# Fitting a minibinder to a C40 family peptidase

This site on a C40 family peptidase from a Saprospiraceae bacterium poses a mixed chemical problem. Aromatic rings lie among charged side chains and loop backbone, so a binder must cover greasy surface while finding partners for the polar groups it takes out of water.

Target sequence: MSHQLSLNSAAIRSEPSHRSEMVNQLLFGESFTVLEESGSWSKIRSNHDAYTGWMETTIVQSSPQESYIQDRILTTTFYSDRLNTLLSPGSFIDKNDPESLSCHFPNSEITISEALNLISKNFLNVPYLWGGRTVFGVDCSGLSQLFLRFCGLHIMRDASEQSDMGFTIPFEELKLGDLLFFHNDKYKIVHVAIVFSATQLIHASGKVHLANFDQKGIYIHSNSYTHNFAFAKRLLNTI

Starting binder, 79 residues: MKYRIAIKNGVIYFYPRKKWQKSADRLILLLNVLRSLEKNSKEWKKVLKEAKKLYKKAIKEGVDPKQLEYLTKELKKFI

Predicted complex (target, then binder):
């Protein structure tokens, strides 16, 4: 049985404990399946990306059975009078909810440029939050997930998993909306960013911001690199 | 084989990843690492050796001809 989240967000944790790492967040209307229970915690699988982790059982119990298709994506922060709460961009809204007429964008008709505008308008200056996917905090791969959701694609949650998707694009062939991946000193993928213009990317590092990049990576100024470029992927054209 | 899930126009898509793509991506990453290392240093030689192994592995795994052309061109810059 699939549930749909009825809160504006829910933390997903690595262990069944409030003291454990938050590794993900679900947004309003996202669906999930319960895999097992341990005390007051339920291990769930997020249906859009297959991500697994622990959610409080009381949140599961307050989340009704999935009742609507996840095709109406909220494109702005929205205060729902019906729910008496703020909803974050990327939440799924029931098309039959009267409030849906004022707060969403058809997925099939949004361009890459429009999706980049939505990301910058909603998320610029949002602080970095490990595991985050809301306008109050995002991590690097949470931001890319939301970007591609606006483009009509659901991708994996973590940067290393996202780096396995799509086709590798030579640096000289980069286009808007391509994902850029970056590696650590052990040559493992640890970061992702989105090509925003010919000379800049958008990413969450400290906060969501625009940054300069070249084939070596993300730089503050000449020879001052903060992230080491690994490779680029194009997911929006899966030929 | 792992599947990647995407939703486009309300339709769920499964995108199986071919084996050679992992090897090719790792190769490209290592070639970019080589650009930042001192030529003929200990680490440069170690990374180049691994890059050559990945190149052969991608070929064995059936890499696309167009992607192979790209990988070959990039690897030649270091040998």
């Amino acid at each position: 049985m699939s549930h749909q989240l009825s809160l504006n967000s829910a933390a997903i944790r690595s262990e069944p404990s409030h003291r454990s790492e938050m590794v993900n967040q679900l947004l309003f209307g996202e669906s999930f399946t319960v895999l097992e229970e341990s005390g007051s915690w339920s291990k769930i699988r997020s249906n859009h990306d297959a991500y697994t982790g622990w959610m409080e059982t009381t949140i599961v119990q307050s989340s009704p059975q999935e009742s609507y298709i996840q095709d109406r994506i909220l494109t702005t922060t929205f205060y729902s009078d019906r729910l008496n709460t703020l909803l974050s961009p990327g939440s799924f809204i029931d098309k039959n909810d009267p409030e849906s007429l004022s707060c969403h964008f058809p997925n099939s008709e949004i361009t890459i440029s429009e999706a980049l505008n939505l990301i910058s308008k909603n998320f610029l200056n949002v602080p970095y939050l490990w595991g985050g996917r809301t306008v109050f905090g995002v991590d690097c791969s949470g931001l890319s997930q939301l970007f591609l959701r606006f483009c009509g694609l659901h991708i994996m949650r973590d940067a290393s998993e996202q780096s396995d998707m799509g086709f590798t694009i030579p640096f000289e062939e980069l286009k808007l909306g391509d994902l850029l991946f970056f590696h650590n000193d052990k040559y493992k993928i640890v970061h992702v960013a989105i090509v925003f213009s010919a000379t800049q990317l958008i990413h969450a590092s400290g906060k969501v911001h625009l940054a300069n990049f070249d084939q070596k990576g993300i730089y503050i100024h000449s020879n001052s690199y903060t992230h080491n470029f690994a490779f680029a992927k194009r997911l929006l054209n899966t030929i | 084989m792992k599947y990647r899930i995407a939703i486009k126009n309300g339709v769920i898509y499964f995108y199986p990843r071919k084996k050679w793509q992992k090897s090719a991506d790792r190769l490209i990453l290592l070639l970019n690492v080589l650009r930042s290392l001192e030529k003929n240093s200990k680490e440069w030689k170690k990374v180049l050796k691994e890059a050559k192994k990945l190149y052969k592995k991608a070929i064995k795994e059936g890499v696309d001809p167009k992607q192979l052309e790209y990988l070959t061109k990039e690897l030649k810059k270091f040998i």

All structures here are computed rather than measured, as is every verdict on whether binding rises, falls or holds. Each trial makes one replacement in the working design, the best binder so far.

## The first strand and neighboring helices

The first trial, I5->V in binder strand 1, is flagged as probably indistinguishable from the working design in predicted binding. I5 only grazes target H48, H154, I155 and M165, and valine keeps no steady contact as the pose shifts. There seems to be little to lose, and I5 stays.

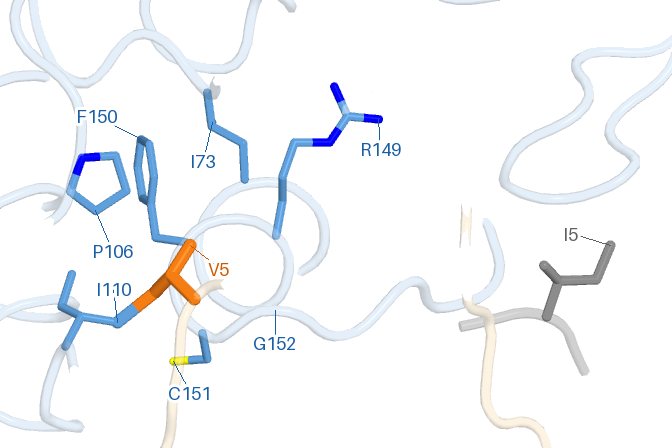
I5->V near target R149, F150 and C151, with the old binder laid onto the new pose (old side chain gray, new orange, target residues blue). The close-ups each come from a single predicted structure, whose polar contacts are dashed; a bond that most other predictions lack is treated as absent in the text.

The N32->R variant, in helix 1, looks like a worse binder in the prediction. Arginine keeps asparagine's hydrogen bond to the backbone of target A230 and adds packing on F229 and A230. These contacts do not explain the decline, and we keep N32.

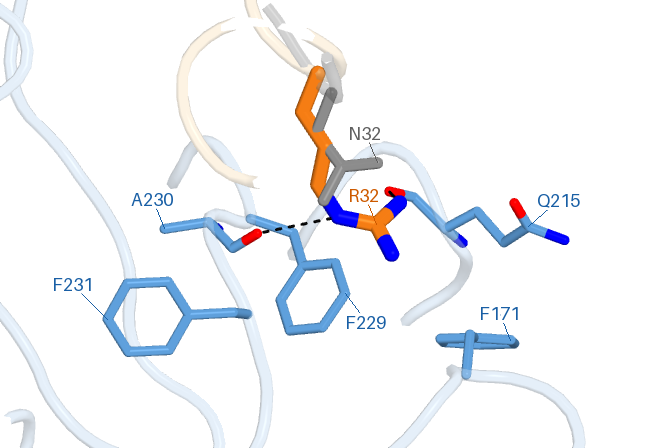
N32->R with target Q215, F229, A230 and F231.

In terms of predicted binding, V33->K next door is neither a gain nor a loss. Valine rests against target H183 and Y187, lysine against Y187 alone. The shifted pose loses some contacts but gains hydrogen bonds from binder N32 and Q67 to the target backbone, perhaps an even trade. V33 remains.

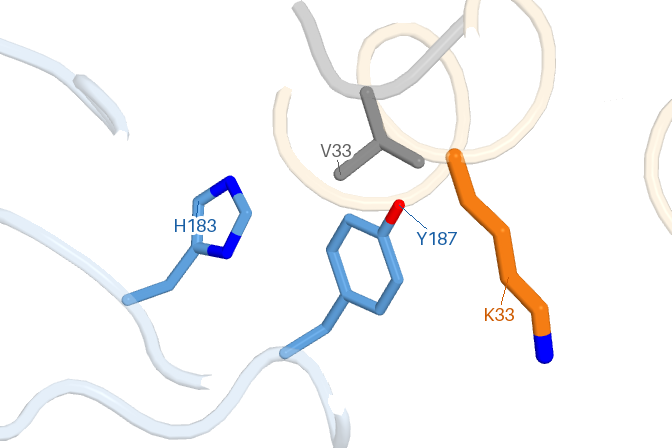
V33->K with target H183 and Y187.

If we introduce K8->L in strand 1, we expect steady binding. Lysine lies against target L153, while leucine finds no lasting partner in a shifted pose. That contact also vanishes in the earlier neutral trials, so it appears dispensable. The working design is unchanged.

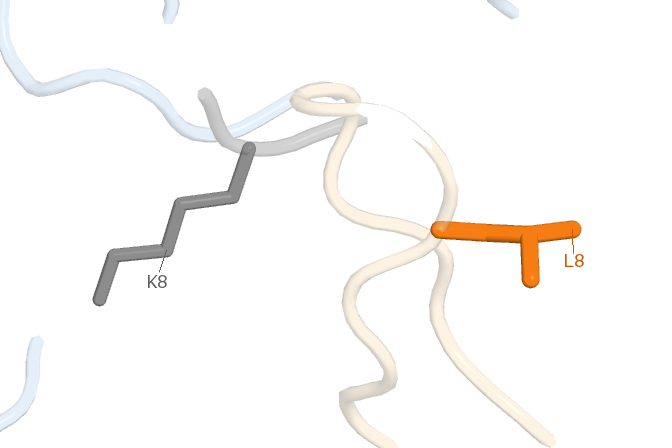
K8->L, with the old binder laid onto the new pose and no target residue close enough to draw.

Y70->H, in helix 3, is predicted to bind about as well as the working design. Both rings pack on target P170, suggesting that a smaller ring covers the proline adequately. We retain tyrosine.

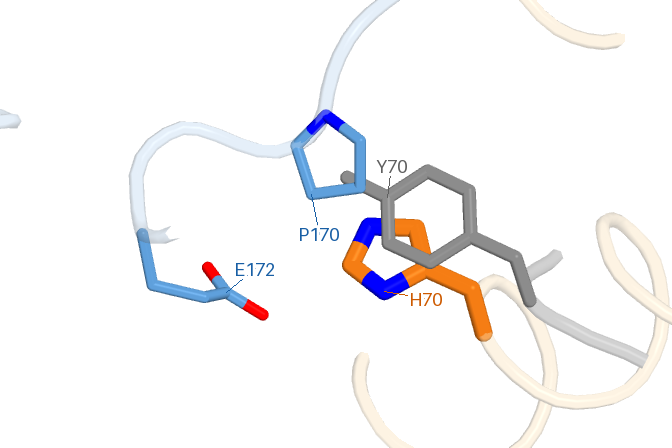
Y70->H with target P170 and E172.

## Helix 1 and the adjoining sheet

The D25->Y variant, in helix 1, looks like a far worse binder computationally. Aspartate forms a salt bridge with target K233, hydrogen-bonds to T168 and packs on F231. With tyrosine, no reliable bound arrangement emerges, so we cannot read new contacts. Lost charge pairing and added bulk are both plausible causes, and D25 stays.

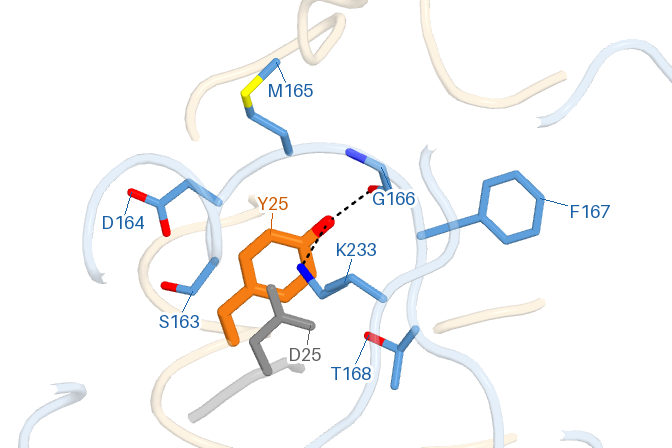
D25->Y with target D164, F167, T168 and K233.

For predicted binding, L29->K, one helical turn along, is a large step backward. Leucine nestles among target H183, Y187, A230 and F231. Lysine reaches all but F231 and hydrogen-bonds to the Y187 backbone, while binder R26 loses its own bond there as the pose shifts. Placing a charge in this largely nonpolar patch probably costs more than the new bond repays, and the replacement is dropped.

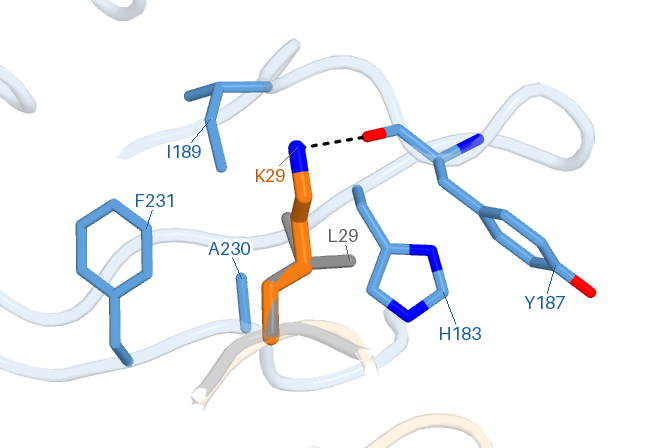
L29->K with target H183, Y187, A230 and F231.

If we introduce L29->M instead, we expect tighter binding. Methionine touches the same target residues as lysine, H183, Y187 and A230, so losing F231 is unlikely to explain lysine's result. The contacts show no gain over leucine, but a flexible, uncharged chain may fit more comfortably. M29 enters the working design.

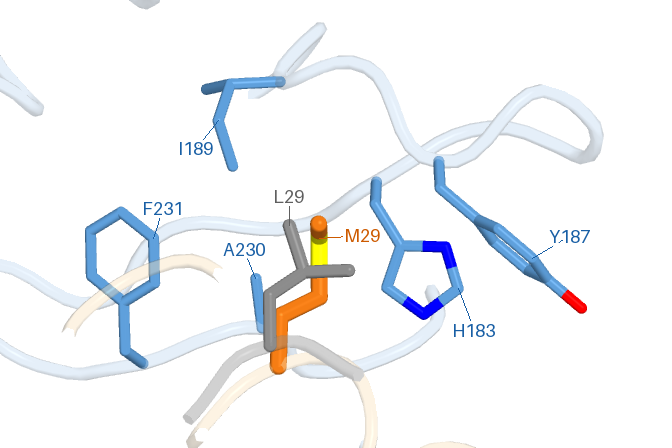
L29->M with target H183, Y187, A230 and F231.

S36->R, farther along helix 1, is flagged as probably tighter in the prediction. Serine merely brushes target K216. In an adjusted pose, arginine packs on K216 and N228 and hydrogen-bonds to H183 and the backbones of K216 and F229. Its length and multiple donors likely let it reach acceptors that serine cannot. We carry R36 forward alongside M29.

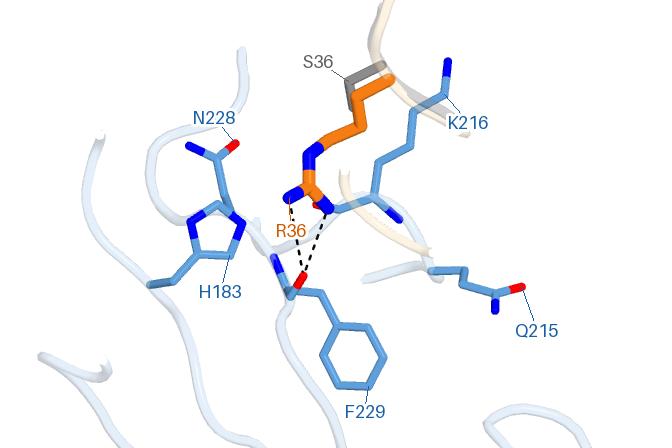
S36->R with target H183, K216, N228 and F229.

The V11->A variant, in strand 2, is predicted to be neither a better nor a worse binder. Neither side chain holds a steady contact with the target, which fits the lack of effect. We leave V11 in place.

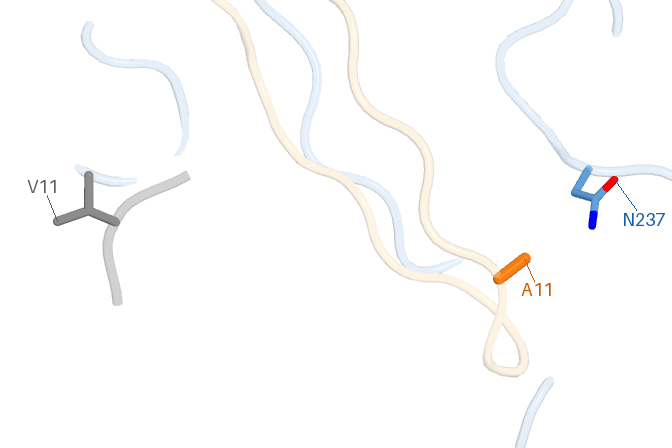
V11->A near target N237, with the old binder laid onto the new pose.

In terms of computed binding, N32->L in helix 1 is a major setback. In the current working design, asparagine hydrogen-bonds to target Q215 and the A230 backbone and packs on F229. Leucine keeps only the packing, and the pose shifts. Since arginine also fared worse despite keeping the A230 bond, this position seems to need compactness as well as polarity. N32 stays.

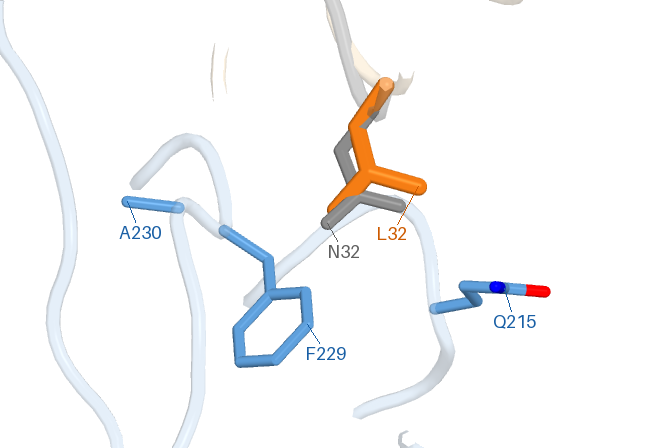
N32->L with target Q215, F229 and A230.

## Around target D164 and the rim

If we introduce Y3->Q in strand 1, predicted binding holds steady. Tyrosine skims target D164 and M165, whereas glutamine, in a shifted pose, hydrogen-bonds to the G166 backbone and packs on F167. The extra contacts bring no clear benefit, and we keep Y3.

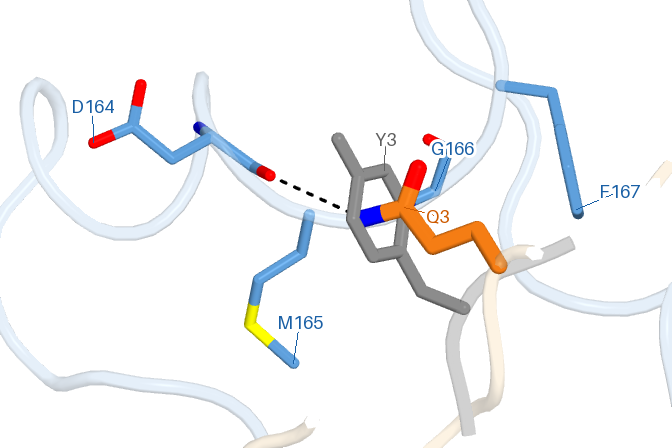
Y3->Q with target D164, M165, G166 and F167.

R17->V, in a binder loop, is predicted to bind more tightly than the working design. Valine still packs on target D164 but gives up arginine's salt bridge to it. The pose shifts, binder D25 loses its hydrogen bond to T168, and binder R4 gains packing against target M156, E161 and D164. The smaller residue may let R4 settle against this acidic patch. V17 joins M29 and R36.

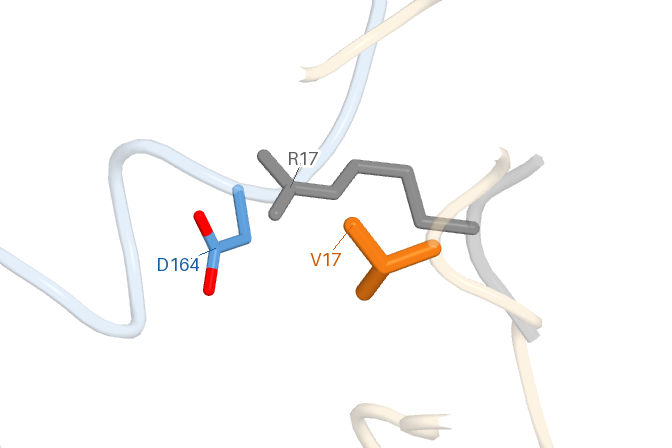
R17->V with target D164.

The R35->H variant, in helix 1, looks about as good as the working design in the model. Both side chains lean on target Q215, so this contact apparently does not depend on arginine's length or charge. R35 is retained.

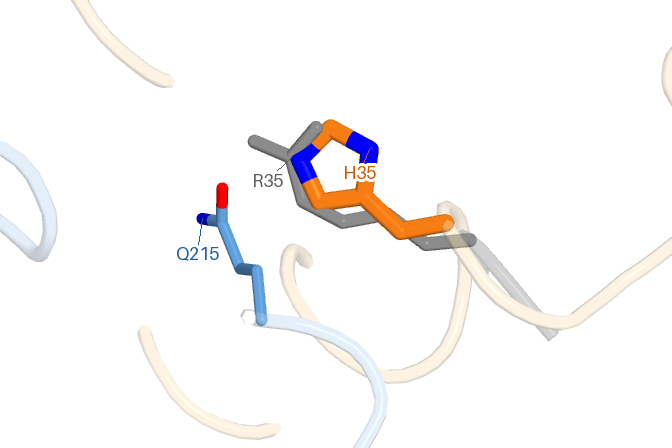
R35->H with target Q215.

For modelled binding, Q21->A in helix 1 is a step backward. Glutamine hydrogen-bonds to the backbones of target D164 and G166, while alanine makes no stable contact. Binder W20 also loses its packing on F167, and Q67 a hydrogen bond to T168, although D25 regains one. Q21 probably anchors the helix to this stretch of backbone, and it stays.

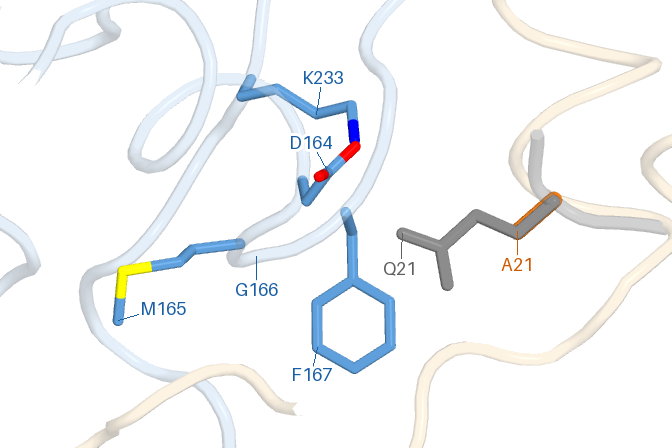
Q21->A with target D164, G166 and F167.

If we introduce Y70->L in helix 3, we expect little change in binding. Leucine covers target P170, as tyrosine does, and also touches T168. Together with the histidine trial, this suggests that the position needs some packing but no particular ring. We keep Y70.

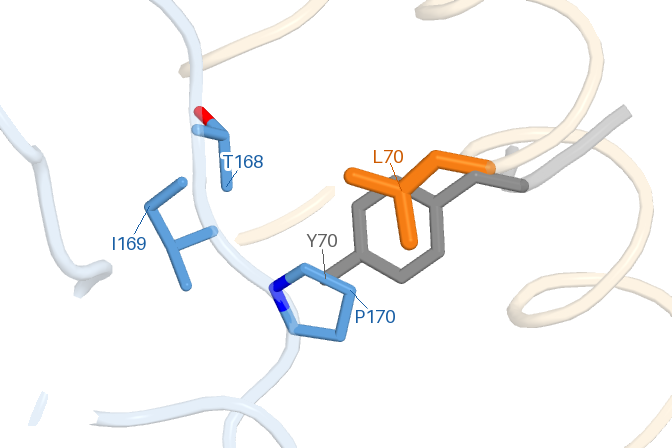
Y70->L with target T168, I169 and P170.

## The whole interface

The best design overall combines L29->M, S36->R and R17->V. It is predicted to bind far better than the start, with a confidently modelled interface.

Final sequence: MKYRIAIKNGVIYFYPVKKWQKSADRLIMLLNVLRRLEKNSKEWKKVLKEAKKLYKKAIKEGVDPKQLEYLTKELKKFI

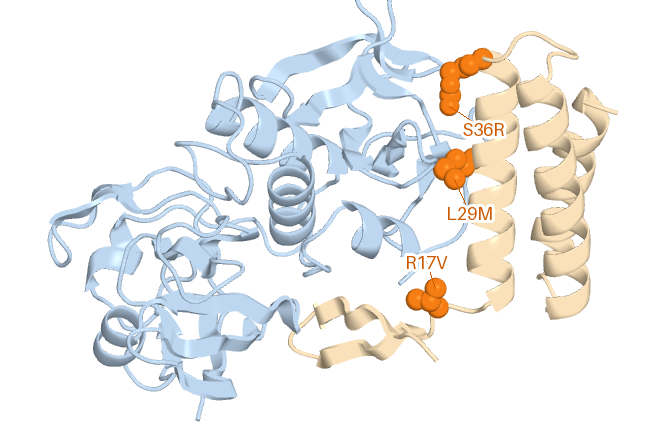
The final complex, with the target pale blue, the binder pale orange and side chains that differ from the start as orange spheres.

The predictions favor a binder whose helix 1 carries the interface. They call for glutamine at 21 against the target's D164 and G166 backbone, aspartate at 25 opposite K233, and a nonpolar chain at 29, preferably methionine, against H183, Y187 and A230. Farther along, they favor compact, polar asparagine at 32 and a long hydrogen-bond donor, arginine, at 36. In the loop, valine at 17 is preferred to arginine, and in the final model binder R4 and K22 supply the salt bridges to target D164.

Binder positions 3, 5, 8, 11, 33, 35 and 70 tolerate the replacements tried. The predictions argue against trimming Q21 to alanine, putting a bulky aromatic at 25, placing a positive charge at 29, or exchanging N32 for a long or greasy side chain.